# Side-chain replacements in a minibinder against a bacterial DUF2267 domain-containing protein

Target sequence: MPMPMEYQHASEEFERFLADARDTAGLGTRNQTYTVVQSVLLTFRRRLDVHQAIRFAQVLPPVLRAIFIADWDTTVPPVPFTDRETLAREVQALRPHHNFATAASITDVATALRRHVDMAKFKAVLARLPEGAAAFWHVADPERT

Starting binder, 63 residues: MPPRFRELAAELSELLRRGELKASNPEARRLMTEMLEIAAANREQPELERIADDFFVRIVGGD

A model of the two together, with the target as the first chain:
């Protein structure tokens, strides 16, 4: 079976996503953007058990899928979703020497990510995840943010 | 290259020589934040992003 097109173009797709996320979040560099994106993904991952995380990862572009799974201690039990403000503070705290993630980082990353996934599949997987999962990635109107 | 950006690069380079380019240093963080903002505002000059990224990687790796 031939290699899927998404793997053939994975690096280019990732670079397009990073550029989109950088511009959306008003960030200065690719590496700065990566640290924010990673922090948002890890904050979300903390709410999922392994089965749920694998189901969610399947809708991500290939490089983001790899980032989402990397360096995960699956023996740590998941924590519940909380309010948006608390989640935003967790994102900032994952990189405490990085004051570059903001209260808006979850929304900014979500705005960019939704442009790079199949939204029908994305919504379908979120509906199977714990309460709060869909709200985490919700964006009212990407064109207005 | 914007003149303020060049000035920031000189200041960050001096902190690096003194071993003070660390995320724990509030001056380094303040200078880096301003440099990142200038790079974000001047995307038509891709060298600004490259230079800012070099300092950013050193700061986050210096913890």
């Amino acid at each position: 079976m031939p290699m899927p097109m998404e793997y053939q173009h994975a690096s280019e797709e990732f670079e397009r996503f990073l550029a989109d996320a950088r511009d959306t979040a008003g960030l200065g560099t690719r590496n700065q953007t990566y640290t924010v994106v990673q922090s948002v993904l890890l904050t979300f991952r903390r709410r999922l058990d392994v089965h749920q995380a694998i189901r969610f990862a399947q809708v991500l572009p290939p490089v983001l899928r790899a980032i989402f799974i990397a360096d995960w201690d699956t023996t740590v039990p998941p924590v519940p979703f909380t309010d948006r403000e608390t989640l935003a503070r967790e994102v900032q705290a994952l990189r405490p020497h990085h004051n570059f993630a903001t209260a808006a980082s979850i929304t900014d990353v979500a705005t960019a990510l939704r442009r790079h996934v199949d939204m029908a599949k994305f919504k379908a997987v979120l509906a199977r995840l714990p309460e709060g999962a869909a709200a985490f990635w919700h964006v009212a109107d990407p064109e207005r943010t | 290259m914007p003149p303020r950006f060049r000035e920031l690069a000189a200041e960050l380079s001096e902190l690096l020589r003194r071993g003070e380019l660390k995320a724990s240093n509030p001056e380094a963080r303040r200078l880096m934040t301003e440099m990142l903002e200038i790079a974000a505002a001047n995307r038509e000059q891709p060298e600004l992003e490259r230079i800012a990224d070099d300092f950013f990687v050193r700061i986050v790796g210096g913890d």

The site spans two stretches of the target: helix and loop residues from Arg22 to Thr35, and a loop carrying His97, His98 and Phe100. The binder meets them mainly with helices 2 and 3. Nothing here has been assayed; all structures and effects on binding are model predictions.

Each candidate is made from, and compared with, the best design so far, called the reference.

## Threonine 33 to isoleucine

Binder Thr33, on helix 2, only grazes target Phe100. Isoleucine here is predicted to destabilize the complex severely, and no reliable binding arrangement emerges. The position may prefer a polar side chain, though so slight a contact hardly explains the loss.

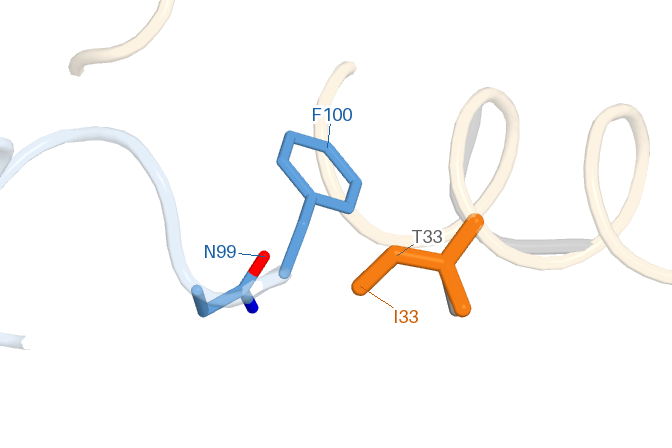
Threonine 33 to isoleucine on the reference pose near target Asn99 and Phe100, with the old side chain gray, the new one orange and target residues blue. Throughout, dashed lines are the polar contacts of just the one model drawn; the text follows the consensus of the predictions, so the two can differ.

## Phenylalanine 56 to tyrosine

Binder Phe56, on helix 3, rests against target Asn31, Gln32, Thr35 and Phe100. Tyrosine is predicted to strengthen binding, and this candidate becomes the reference. The ring still meets Asn31, Gln32 and Phe100 and now hydrogen-bonds to Thr35, so the hydroxyl probably suits this partly polar surface.

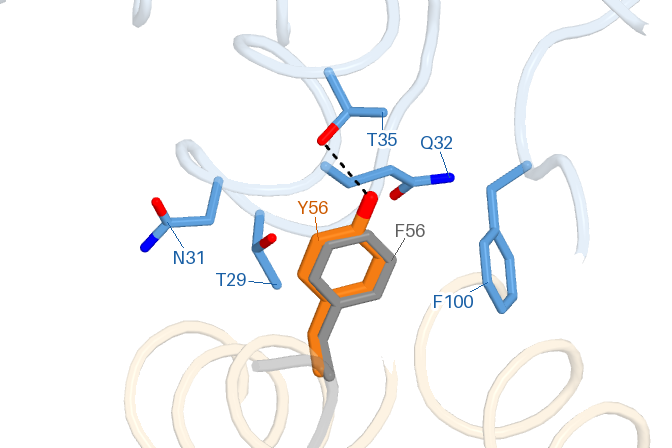
Phenylalanine 56 to tyrosine, with target Asn31, Gln32, Thr35 and Phe100.

## Isoleucine 59 to tyrosine

Binder Ile59, on helix 3, makes no lasting target contact. Tyrosine is predicted to improve binding greatly and is carried forward. It hydrogen-bonds to the target's His97 backbone and lies against His98 and Phe100, while binder Tyr56 gains packing against Thr35 and His98. The longer side chain apparently reaches a loop that isoleucine cannot.

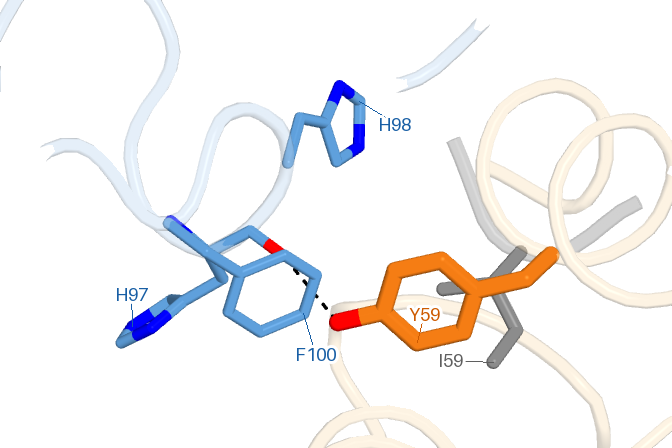
Isoleucine 59 to tyrosine, with target His97, His98 and Phe100.

## Glutamate 37 to glutamine

Binder Glu37, on helix 2, has no consistent partner on the target. Predicted binding is essentially unchanged with glutamine, so the reference keeps glutamate. Glutamine finds no partner either, suggesting that this charge matters little.

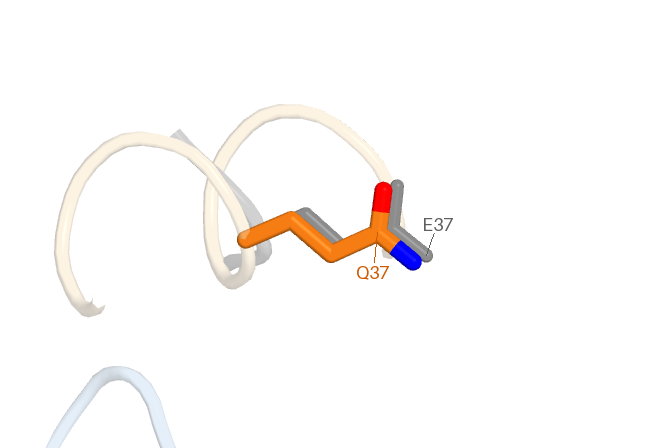
Glutamate 37 to glutamine, with no target residue close enough to draw.

## Aspartate 53 to leucine

Binder Asp53, on helix 3, sits against target Thr29 and Asn31 and hydrogen-bonds to both, including the Asn31 backbone. Leucine is expected to hurt badly. The binder can no longer be placed with confidence, plausibly because a hydrocarbon side chain cannot supply those bonds.

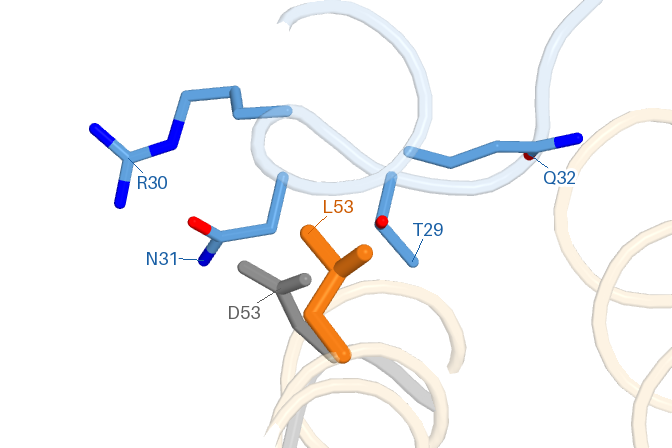
Aspartate 53 to leucine on the reference pose, with target Thr29 through Gln32.

## Alanine 52 to serine

Binder Ala52, on helix 3, just brushes target Thr29. Serine is predicted to weaken binding sharply. It makes no persistent contact, and the binder adopts a different pose. Serine's lower helix propensity might contribute, but the contacts do not explain the result.

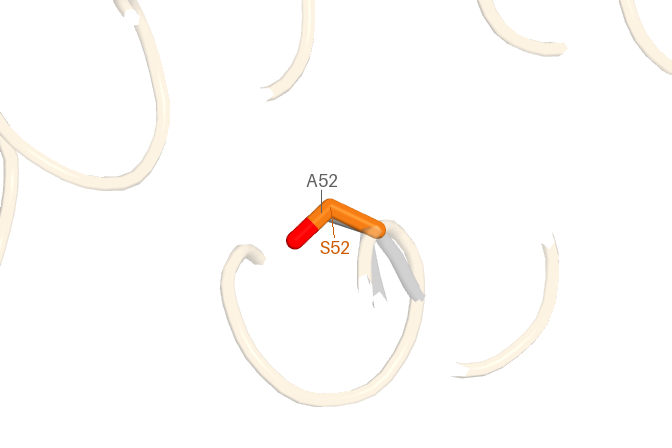
Alanine 52 to serine, with the old binder laid onto the new pose and no target residue close enough to draw.

## Tyrosine 56 to isoleucine

Binder Tyr56 contacts target Asn31, Gln32, Thr35, His98 and Phe100, with hydrogen bonds to Thr35 and the His98 backbone. Isoleucine is predicted to impair binding severely and yields no dependable pose. A short, branched side chain probably cannot bridge both stretches of the site.

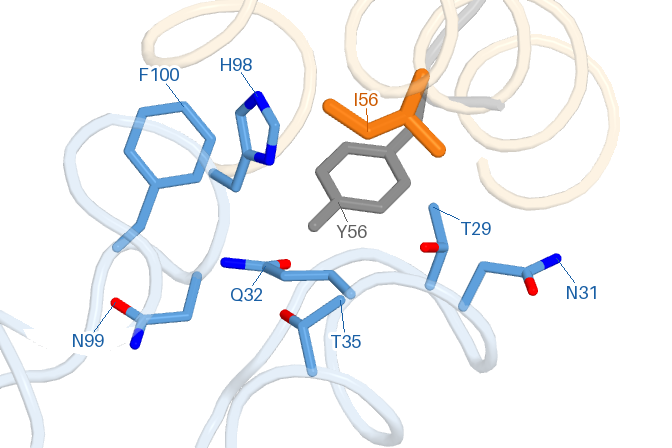
Tyrosine 56 to isoleucine on the reference pose, with target Asn31, Thr35, His98 and Phe100.

## Leucine 36 to lysine

Binder Leu36, on helix 2, nestles against target Gly28, Gln32 and Phe100. A lysine there is predicted to destabilize the complex greatly. The docking becomes uncertain, likely reflecting the cost of putting a charge into a closely packed spot.

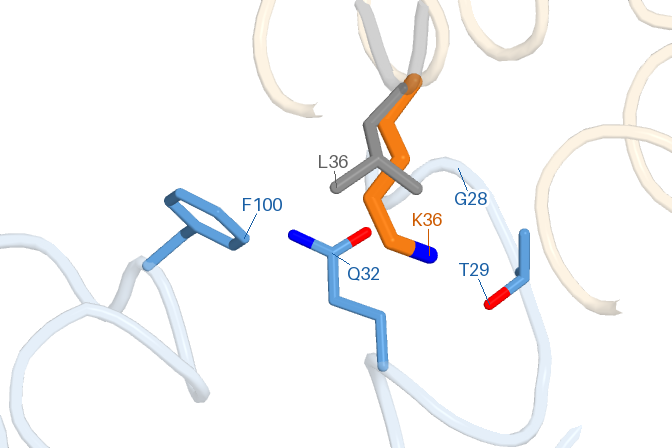
Leucine 36 to lysine on the reference pose, with target Gly28, Gln32 and Phe100.

## Tyrosine 56 to threonine

The binder's Tyr56 spans from target Asn31 and Thr35 to His98. Threonine is predicted to weaken binding substantially. It retains only Asn31 and Phe100, while target His98 also loses its packing with binder Tyr59 and its hydrogen bond with binder Asp63. The ring seems to support neighboring contacts as well as its own.

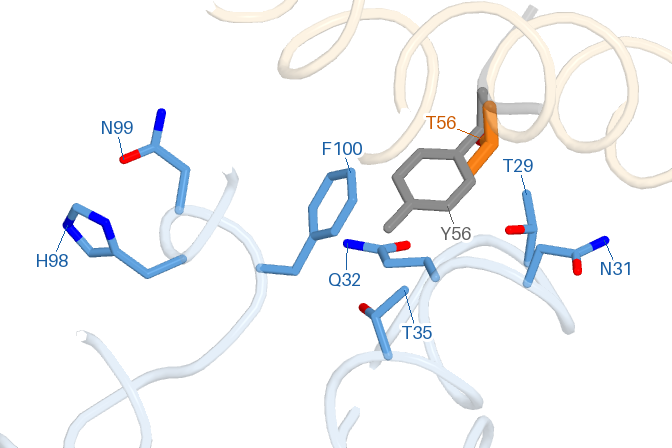
Tyrosine 56 to threonine, with target Asn31, Thr35, His98 and Phe100.

## Tyrosine 59 to glutamate

Binder Tyr59 bonds to the target's His97 backbone and leans on His98 and Phe100. The replacement is expected to hurt a great deal. Glutamate holds no stable contact, the pose shifts, and target His98 loses its packing with binder Tyr56 and its bond to binder Asp63. A carboxylate is presumably a poor substitute for a ring against these aromatic residues.

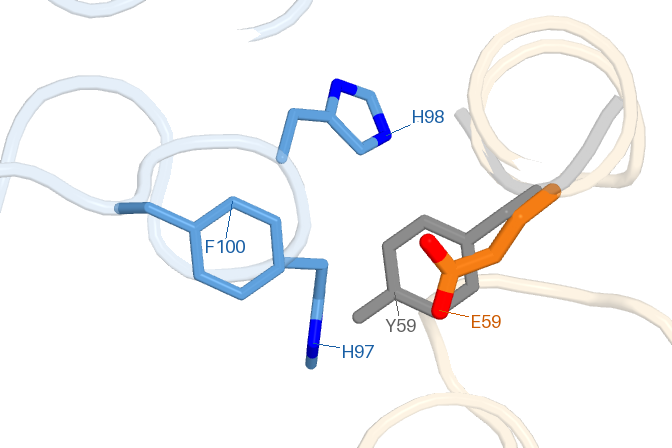
Tyrosine 59 to glutamate, with target His97, His98 and Phe100.

## Aspartate 53 to glutamine and tyrosine 59 to asparagine

Binder Asp53 bonds to target Thr29 and Asn31, while binder Tyr59 holds the His97 loop. Together these replacements are predicted to impair binding heavily, leaving no trustworthy pose. Both new residues can hydrogen-bond but may have unsuitable reach, and their effects cannot be separated.

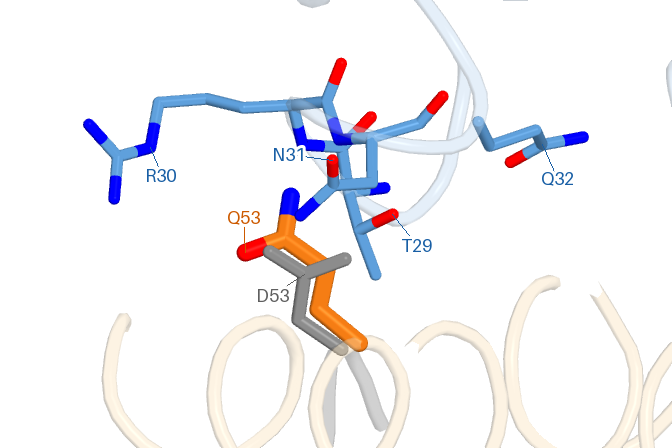
Aspartate 53 to glutamine on the reference pose, with target Thr29 through Gln32.

## Tyrosine 59 to serine

Serine keeps a hydroxyl where binder Tyr59 meets target His97, His98 and Phe100. This change is predicted to destabilize the complex severely. No convincing arrangement results, probably because serine is too short to reach the loop and offers no ring.

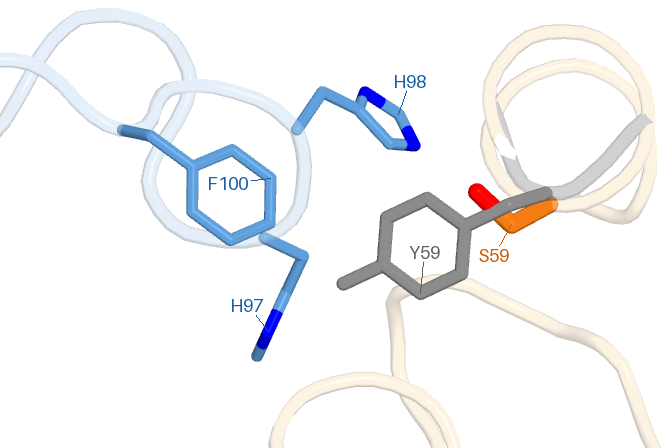
Tyrosine 59 to serine, with target His97, His98 and Phe100.

## Threonine 33 to glutamine and aspartate 63 to arginine

Binder Thr33 skims target Phe100, and the binder's terminal Asp63 hydrogen-bonds to target His98. The pair is predicted to stabilize the complex, and both replacements enter the reference. Gln33 settles against Phe100, Arg63 only grazes His98, and binder Tyr56 loses its Phe100 contact. Glutamine's longer polar side chain may help, but neither replacement can be credited alone.

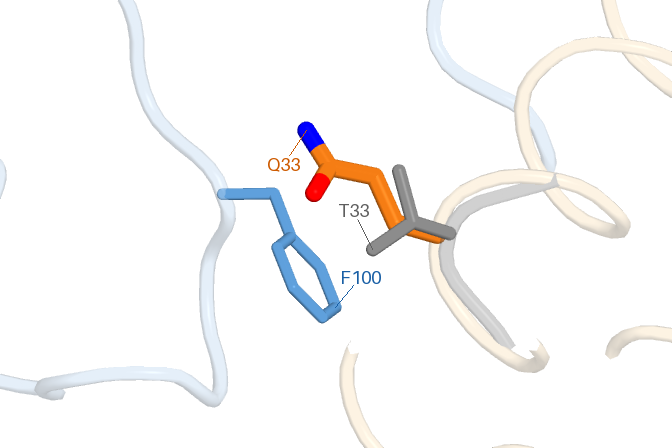
Threonine 33 to glutamine, with target Phe100.

## Tyrosine 56 to tryptophan

Binder Tyr56 now touches target Asn31, Gln32, Thr35 and His98, bonding to Thr35 and the His98 backbone. Tryptophan is predicted to weaken binding. It lies against Asn31, Gln32, His98, Asn99 and Phe100 but makes neither hydrogen bond, so extra ring surface apparently does not make up for the hydroxyl.

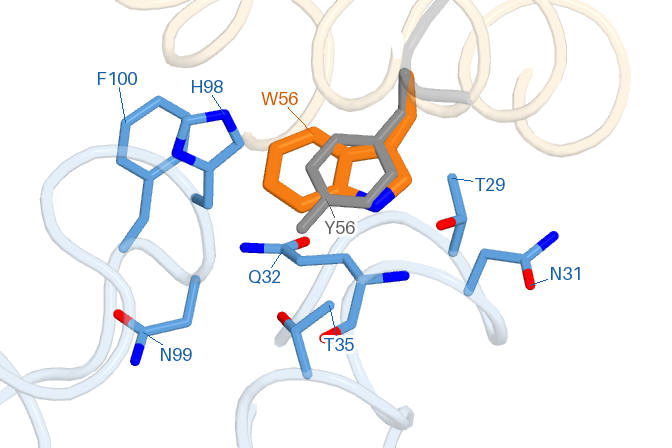
Tyrosine 56 to tryptophan, with target Asn31, Thr35, His98, Asn99 and Phe100.

## Aspartate 53 to glycine

Glycine removes the binder side chain that bonds to target Thr29 and Asn31. It is expected to hurt severely, and the binder's placement becomes unreliable. Lost hydrogen bonds are again the likely cause, perhaps along with a more flexible helix.

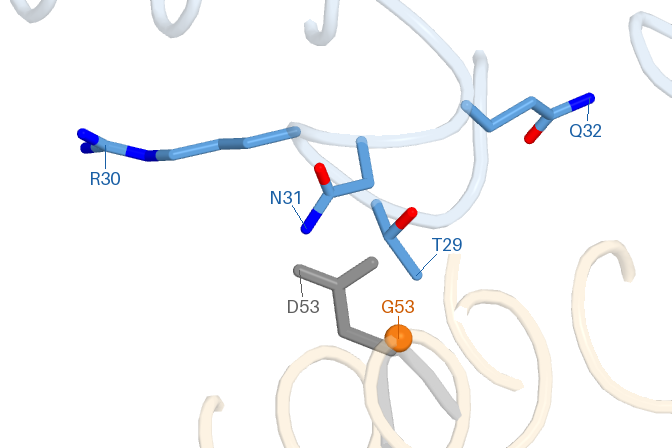
Aspartate 53 to glycine on the reference pose, with target Thr29 through Gln32.

## Leucine 36 to glutamine and glutamate 49 to serine

Binder Leu36 contacts target Gly28, Gln32 and Phe100. Binder Glu49, on helix 3, forms a salt bridge with target Arg22, touches Thr29 and bonds to the Arg30 backbone. Replacing both is predicted to impair binding greatly, with no well-defined pose. Lost hydrophobic packing, lost charge pairing or both could be responsible.

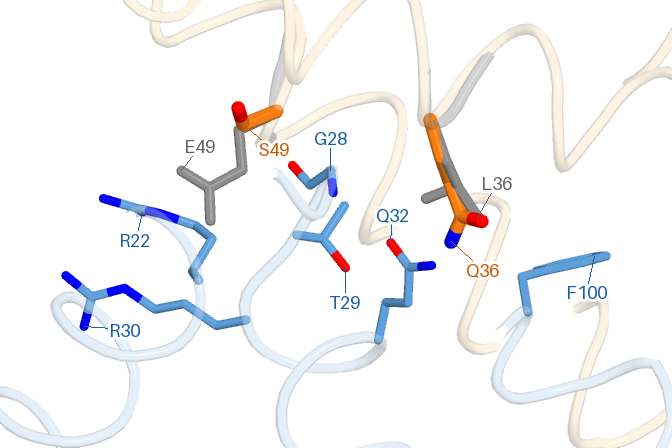
Leucine 36 to glutamine and glutamate 49 to serine on the reference pose, with target Arg22, Gly28, Arg30, Gln32 and Phe100.

## The best design and what the target wants

The best design carries glutamine 33, tyrosine 56, tyrosine 59 and arginine 63, and is predicted to bind far better than the start.

Final sequence: MPPRFRELAAELSELLRRGELKASNPEARRLMQEMLEIAAANREQPELERIADDFYVRYVGGR

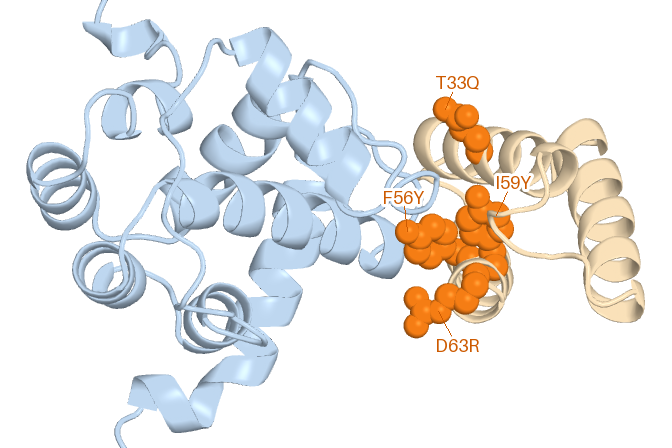
The final complex, with the target pale blue, the binder pale orange and side chains that differ from the start as orange spheres.

The predictions favor tyrosines at binder positions 56 and 59, each combining ring packing with hydrogen bonding. Tyr56 links target Thr35 to His98, and Tyr59 engages the loop from His97 to Phe100. They also favor aspartate at 53 against target Thr29 and Asn31, and hydrophobic leucine at 36 against Gly28, Gln32 and Phe100. Glutamate at 49, opposite target Arg22, looks worth keeping, as do glutamine 33 and arginine 63, though the evidence for these comes from paired replacements.

The predictions disfavor nonaromatic residues at 56 and 59 and, less strongly, phenylalanine or tryptophan at 56. They also argue against leucine or glycine at 53, lysine at 36, isoleucine at 33 and serine in place of alanine at 52.